Reading the interface between a nanobody and TsaE

The target is the bacterial tRNA threonylcarbamoyladenosine biosynthesis protein TsaE: MKKAVGNTSETEPLKLKSRSPRQTQLLGRQIGKLAQRGDILLFTGNLGTGKTCLIQGIAYGLGVKEHPASPSFVIVREYHGRLPLYHIDFYRLDHVEEIAKLGLEEYLYGNGVCAVEWAEKGLEVLPEKNLLVTLNYVSDSDTERAICLEPRGERYLELVKKLKVSLK

The starting binder is a nanobody: EVQLVESGGGLVQTGDSLRLSCAASGSISSFDWTAWFRQAPGKQRELVARVWNDGRLSYADFAKVRFTISRDTAKQTVYLQMSSLRPEDTAVYYCAVNYGNKFYWGQGTQVTVSS

Structure prediction before any mutation:
Amino acid sequence: MKKAVGNTSETEPLKLKSRSPRQTQLLGRQIGKLAQRGDILLFTGNLGTGKTCLIQGIAYGLGVKEHPASPSFVIVREYHGRLPLYHIDFYRLDHVEEIAKLGLEEYLYGNGVCAVEWAEKGLEVLPEKNLLVTLNYVSDSDTERAICLEPRGERYLELVKKLKVSLK
Amino acid sequence: EVQLVESGGGLVQTGDSLRLSCAASGSISSFDWTAWFRQAPGKQRELVARVWNDGRLSYADFAKVRFTISRDTAKQTVYLQMSSLRPEDTAVYYCAVNYGNKFYWGQGTQVTVSS
Repeated sequence: MKKAVGNTSETEPLKLKSRSPRQTQLLGRQIGKLAQRGDILLFTGNLGTGKTCLIQGIAYGLGVKEHPASPSFVIVREYHGRLPLYHIDFYRLDHVEEIAKLGLEEYLYGNGVCAVEWAEKGLEVLPEKNLLVTLNYVSDSDTERAICLEPRGERYLELVKKLKVSLK
Repeated sequence: EVQLVESGGGLVQTGDSLRLSCAASGSISSFDWTAWFRQAPGKQRELVARVWNDGRLSYADFAKVRFTISRDTAKQTVYLQMSSLRPEDTAVYYCAVNYGNKFYWGQGTQVTVSS
């Protein structure tokens, strides 16, 4: 096991601060520009932290023309840019068994980008290799958000590396 | 419509090798990707290995060292070479392809690894 070297197979999460919904959406646009077929993007965080805003940015970065909205009553919405975007929202689901019955393999292993809100509700049925994006409120601020991007797998390490460059 | 037929499963002992085959009814060079999934008793179906039409490969961590996905485009066949098999590799193995943004699954082949 070759885990003794401190900065070889481990990567620090990318931690960012967004000061507005517009900044959150701009981050999403950069992610969308870097997205590749098969990318799995997982979003966690409380209501109102900007998960949907970030995913809207991703859609715009993919060139989606429609205005994306949360799939509140529909578990999955599909958008079409340079790649398909499958926007999946687990908010209304209470049990992993409900998620397993949805037949999500076609989206998770499809030809597009899969963006999953409230992903913590179904981690057991989601691919192990992913980009985990956590959004949190910042104390004493109504508009600031802490955004943590944790790559899981070589593809997502590459994505975060390129994202760091594009954000400069 | 694409039809997929897996073969090569069976009962083996820990440490053995097996090669699974998946014969496709269409041209596998035209698929967006070809893959092997597996489903152990009581578990969700999981990706074992996938090859994209541009040659990009993906392996699950448990498969990365021990398993190899390959294709024979002349025979329209996808293979999974499995080595150093362990009891936890016991599962039904499914061939899958993506063509025209649709998934096609085989019926599966049982692999059982005894200790």

The site combines helical target residues, including Glu105, Glu106, Tyr109 and Val125, with loop residues, including Arg37, Gly38, Gly110, Asn111 and Lys129. At the start, the binder's CDR1 meets Asn111 and Tyr109, CDR2 reaches Arg37, Gly38, Tyr109 and Lys129, and CDR3 lies against both glutamates, Tyr109 and Asn111. Framework residues Phe37 and Leu47 also flank the target's Tyr109. Numbering runs sequentially along each chain and follows no antibody scheme.

All structures and binding outcomes here are computer predictions, not measurements. Each mutant is compared with the parent sequence, meaning the best design up to that point, and every substitution is in the binder.

What does aspartate in place of Ser58 do? The calculation favors it. Neither side chain at this CDR2 position makes a lasting contact with the target, so the contacts do not explain the gain. A longer-range attraction to the target's Lys129 is one possibility. This mutant becomes the parent sequence.

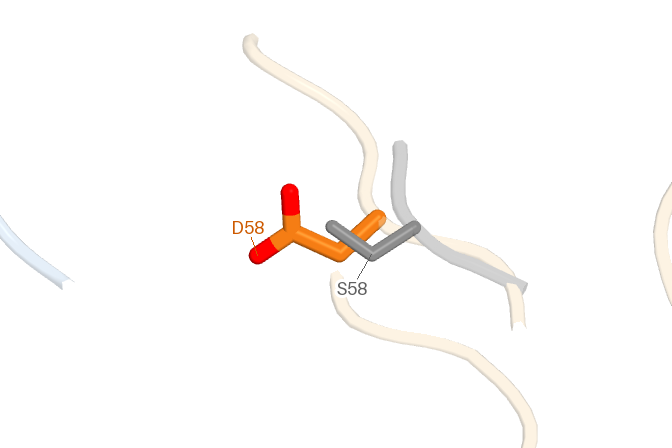
Aspartate in place of Ser58, with the old side chain gray and the new one orange; target residues, blue in these close-ups, are too distant to be drawn here. These views use one predicted model apiece and draw its polar contacts as dashes; some don't hold up in repeat predictions, and the text doesn't count them.

How does phenylalanine in place of Trp52 fare? It is strongly disfavored by the calculation. The CDR2 tryptophan rests against the target's Arg37, Gly38 and Asn111, whereas the mutant has no reliably predicted binding position. In these surroundings, the smaller ring may cover too little of the target's loops. The parent keeps Trp52.

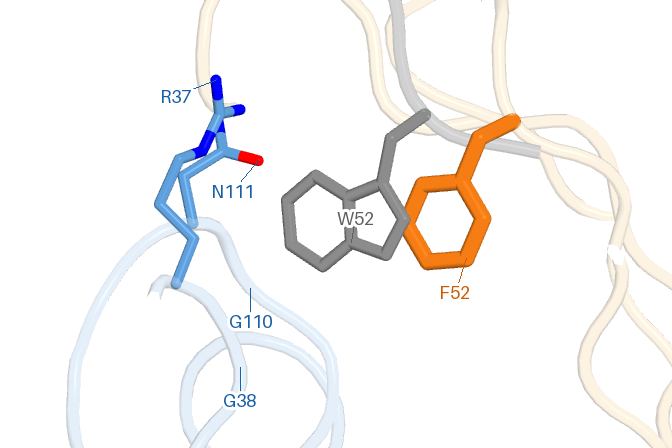
Phenylalanine in place of Trp52, beside target Arg37, Gly38, Gly110 and Asn111.

What if phenylalanine in place of Trp52 comes with tyrosine in place of Asp32, isoleucine in place of Trp33 and aspartate in place of Gly55? The calculation is about indifferent, and the parent stays. In CDR1, hydrogen bonds to the target's Asn111 and Tyr109 backbone give way to packing: Tyr32 meets Arg37 and Asn111, and Ile33 meets Gly110 and Asn111. Phe52 lies against Arg37 and Gly38, while Asp55 makes no steady contact. The salt bridge to the target's Lys129 passes from binder Asp61 to Asp58. Phe52 is therefore tolerated in this company, perhaps because the new CDR1 side chains cover surface it leaves bare.

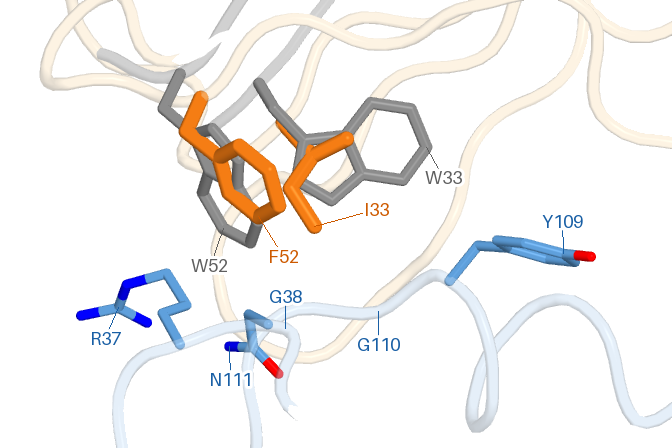
Phenylalanine in place of Trp52 and isoleucine in place of Trp33, with target Arg37, Gly38 and Tyr109 to Asn111.

What comes of serine in place of Asp32, valine in place of Trp33, aspartate in place of Asn53 and arginine in place of Lys102? This mutant is favored by the calculation. In CDR2, Asp53 forms a salt bridge with the target's Arg37, which asparagine only grazed. Ser32 still touches Asn111 but without a hydrogen bond, and Val33 gives up the bond to the Tyr109 backbone, only brushing that residue and Gly110. Arg102 in CDR3 gains a faint contact with Glu106. Elsewhere, binder Arg50 now packs against Tyr109, and binder Trp105 against Glu105. The new charge pair is a plausible contributor, but no substitution is tested alone. All four enter the parent sequence.

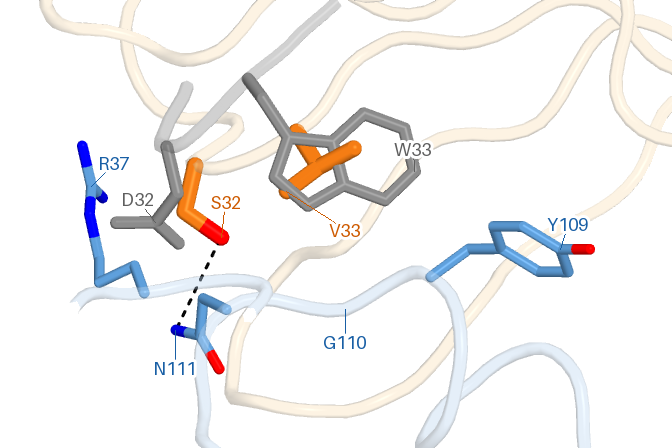
Valine in place of Trp33 and serine in place of Asp32, near target Arg37, Tyr109, Gly110 and Asn111.

What happens with tyrosine in place of Arg50? The calculation disfavors it, so arginine stays. This CDR2 arginine both leans on the target's Tyr109 and hydrogen bonds to its backbone. Tyrosine keeps the packing but loses the bond, and a new backbone hydrogen bond from binder Asp61 to target Glu128 apparently does not compensate.

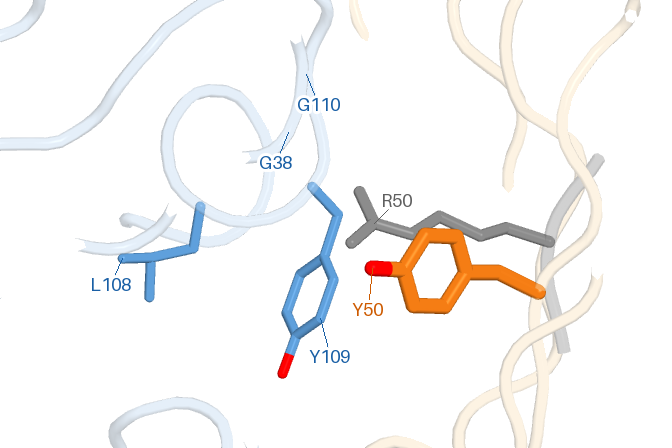
Tyrosine in place of Arg50, with target Gly38, Leu108, Tyr109 and Gly110.

And tyrosine in place of Arg50 together with glycine in place of Arg56, isoleucine in place of Arg102 and leucine in place of Phe103? The set is heavily disfavored and is dropped. The model cannot dock it with confidence, so only the old contacts can guide us. Arg50 and Arg56 bond to the target backbone at Tyr109 and Arg37, Arg102 skims Glu106, and Phe103 in CDR3 covers Glu105, Glu106 and Tyr109. Disturbing so many together probably leaves too little support.

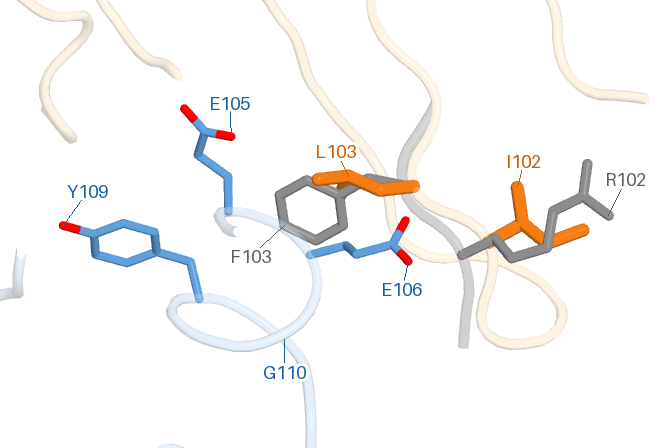
Leucine in place of Phe103 and isoleucine in place of Arg102, laid onto the parent's pose by target Glu105, Glu106 and Tyr109.

What about alanine in place of Val33, aspartate in place of Arg50, valine in place of Trp52 and tyrosine in place of Phe103? Again the calculation strongly disfavors the mutant, and no dependable complex emerges. Aspartate cannot donate Arg50's hydrogen bond, and valine offers far less surface to the target's Arg37 and Gly38 than tryptophan. Alanine trims a marginal contact, while tyrosine adds a hydroxyl to the ring facing the target's helix. Their separate effects are unknown, and none is kept.

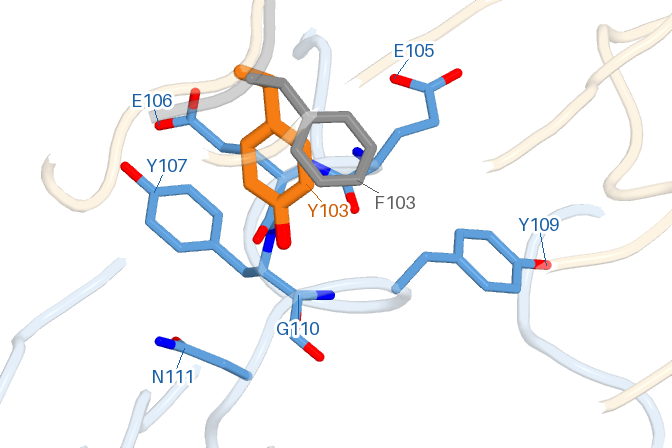
Tyrosine in place of Phe103, laid onto the parent's pose near target Glu105, Glu106 and Tyr109.

How does histidine in place of Phe103 compare? It is disfavored by a wide margin. Phenylalanine spans the target's Glu105, Glu106 and Tyr109, and its backbone hydrogen bonds to Glu106. Histidine retains only the packing against Glu106. Despite its acidic residues, this patch seems to suit a larger, nonpolar ring that can cover their carbon chains and the tyrosine. Phe103 remains.

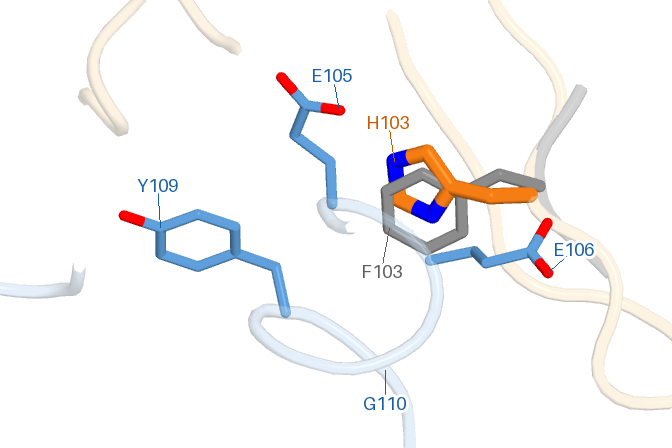
Histidine in place of Phe103, facing target Glu105, Glu106, Tyr109 and Gly110.

What is the effect of glutamate in place of Asp53? The calculation disfavors it, although the charge is unchanged. The salt bridge to the target's Arg37 fades to a glancing contact, and neighboring binder Asp54 loses its bridge to that arginine too. The extra methylene probably upsets an arrangement in which two short acids share one partner. The parent keeps aspartate.

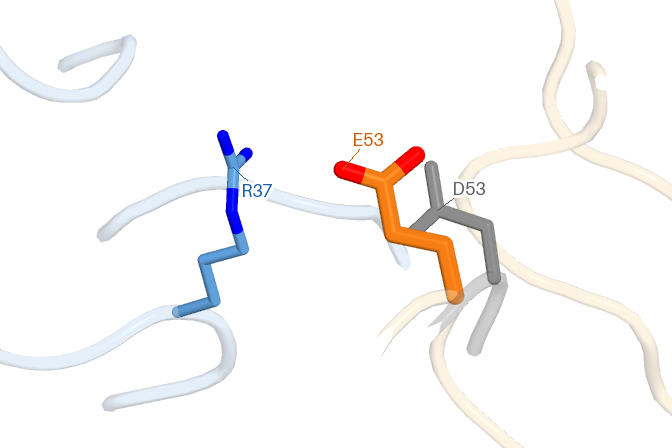
Glutamate in place of Asp53, next to target Arg37.

What does lysine in place of Asp58 bring? It is strongly disfavored and is not adopted. Neither residue holds a steady target contact, but binder Arg56 loses its hydrogen bond to the Arg37 backbone. Aspartate outranks both serine and lysine here, which would fit an electrostatic effect near the target's Lys129 or an influence on the shape of CDR2.

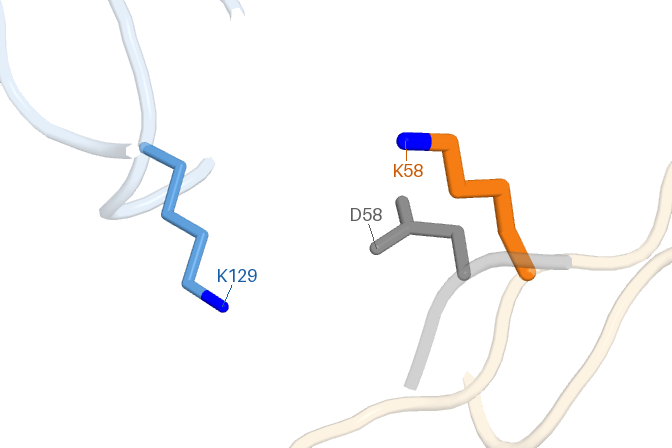
Lysine in place of Asp58, with target Lys129.

How does a mutant do with leucine in place of Arg50, glutamine in place of Tyr59, serine in place of Arg102 and tryptophan in place of Phe103? The calculation disfavors it sharply and leaves its placement uncertain. Tyr59 in CDR2 and Arg102 have only light contacts to lose, with the target's Lys129 and Glu106. Leucine cannot supply Arg50's hydrogen bond, and tryptophan may crowd the space beside Tyr109, though neither can be singled out. The parent is unchanged.

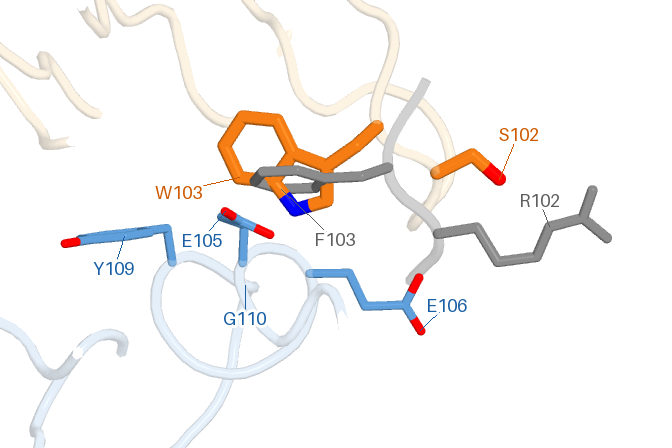
Tryptophan in place of Phe103 and serine in place of Arg102, laid onto the parent's pose by target Glu105, Glu106 and Tyr109.

What follows from glutamate in place of Arg50? This charge reversal is strongly disfavored by the calculation. The hydrogen bond to the target's Tyr109 backbone disappears and the packing nearly does, since glutamate scarcely reaches that residue. Tyrosine preserves the packing and costs less, suggesting that both of arginine's roles matter. Arg50 is retained.

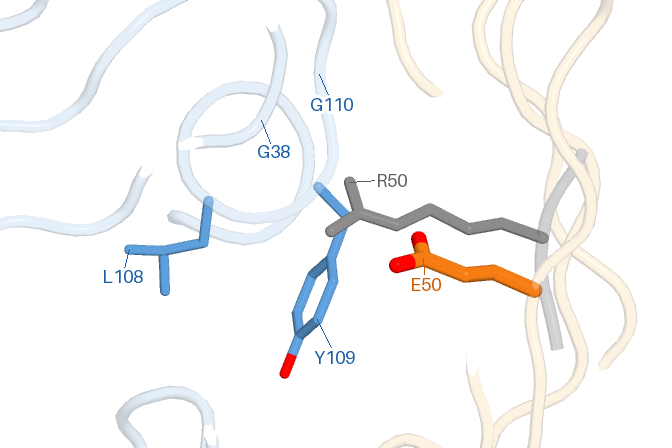
Glutamate in place of Arg50, with target Gly38, Leu108, Tyr109 and Gly110.

What about asparagine in place of Ser32, tyrosine in place of Arg50, serine in place of Arg56 and glutamate in place of Tyr59? The combination is heavily disfavored, and the parent stands. Asn32 still meets the target's Asn111, Tyr50 lies against Tyr109, and Glu59 only brushes Lys129, as Tyr59 did. Both arginine bonds to the target backbone are gone, however, which may explain much of the drop. Binder Trp52 gains contact with Gly110, while binder Lys64 comes close to the like-charged Lys129.

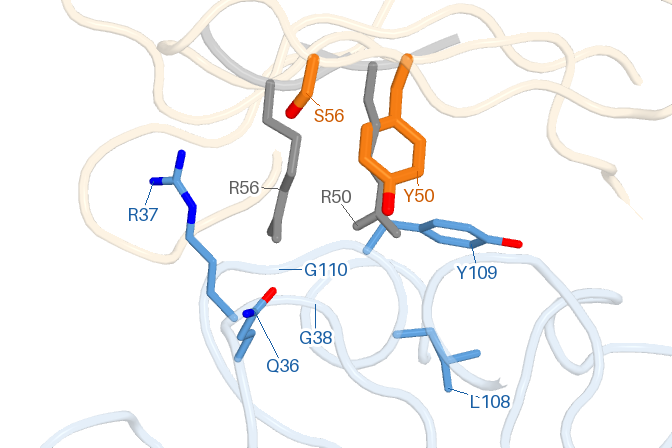
Tyrosine in place of Arg50 and serine in place of Arg56, near target Gln36 to Gly38 and Leu108 to Gly110.

Where does tryptophan in place of Arg56 lead? The calculation strongly disfavors it, and arginine is kept. Arg56 reaches from CDR2 to hydrogen bond with the backbone of the target's Arg37, whereas tryptophan finds no stable contact. A long, flexible donor appears to serve here better than a bulky, rigid ring.

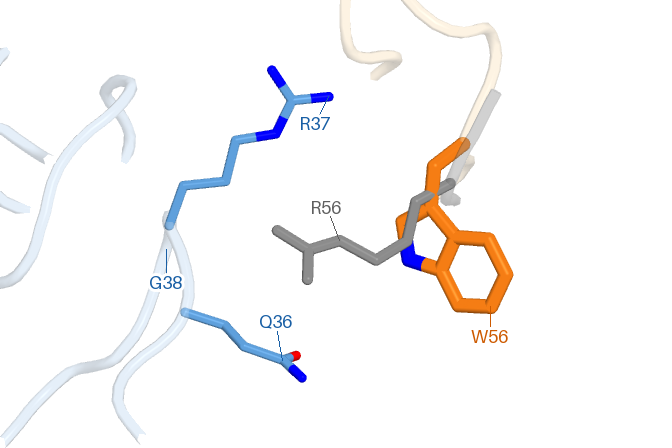
Tryptophan in place of Arg56, beside target Gln36, Arg37 and Gly38.

What results from aspartate in place of Ser32, phenylalanine in place of Trp52, asparagine in place of Asp53 and glutamate in place of Asn98? This mutant is greatly disfavored, with no trustworthy binding geometry, and is set aside. Positions 32 and 53 return to their starting residues, removing the charge that Asp53 offers the target's Arg37, and the ring beside that arginine shrinks. In CDR3, Asn98 lightly touches the target's Glu106, Gly110 and Asn111, so glutamate might be repelled by Glu106. Any of these could contribute.

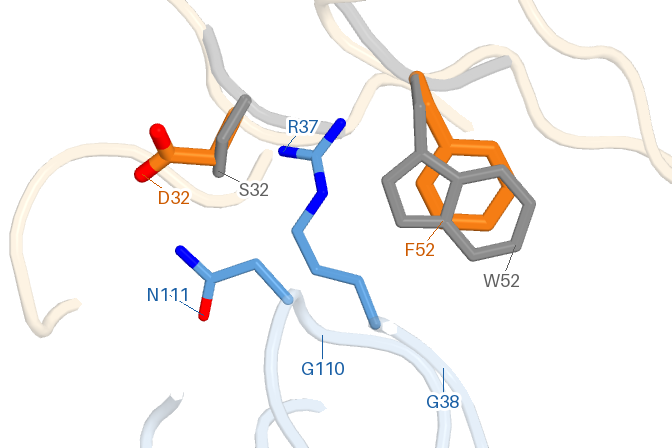
Phenylalanine in place of Trp52 and aspartate in place of Ser32, laid onto the parent's pose near target Arg37, Gly38 and Asn111.

The best design overall is the fourth mutant, carrying Ser32, Val33, Asp53, Asp58 and Arg102: EVQLVESGGGLVQTGDSLRLSCAASGSISSFSVTAWFRQAPGKQRELVARVWDDGRLDYADFAKVRFTISRDTAKQTVYLQMSSLRPEDTAVYYCAVNYGNRFYWGQGTQVTVSS

The calculation favors it by a large margin over the starting nanobody, with moderate confidence in the predicted interface.

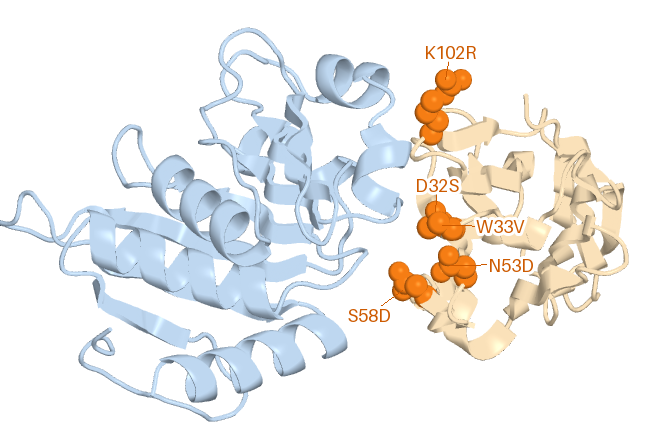
The whole final complex, with the target pale blue, the binder pale orange and side chains that differ from the start as orange spheres.

Against TsaE, the predictions favor a binder that holds both the Tyr109 helix and the Arg37 loop. At the helix, they favor arginine at binder position 50 for packing and a backbone hydrogen bond, and phenylalanine at 103 to span Glu105, Glu106 and Tyr109, with framework Phe37, Leu47 and Trp105 alongside. At the loop, they favor tryptophan at 52, short acids at 53 and 54 for the Arg37 side chain, and arginine at 56 for its backbone. Aspartate is preferred at 58 even without direct contact, while CDR1 positions 32 and 33 seem to accept varied side chains.

The changes to avoid, by the same predictions, are giving up Arg50 or Arg56, putting histidine at 103, lengthening the acid at 53, placing lysine at 58, and shrinking Trp52 without compensating changes nearby.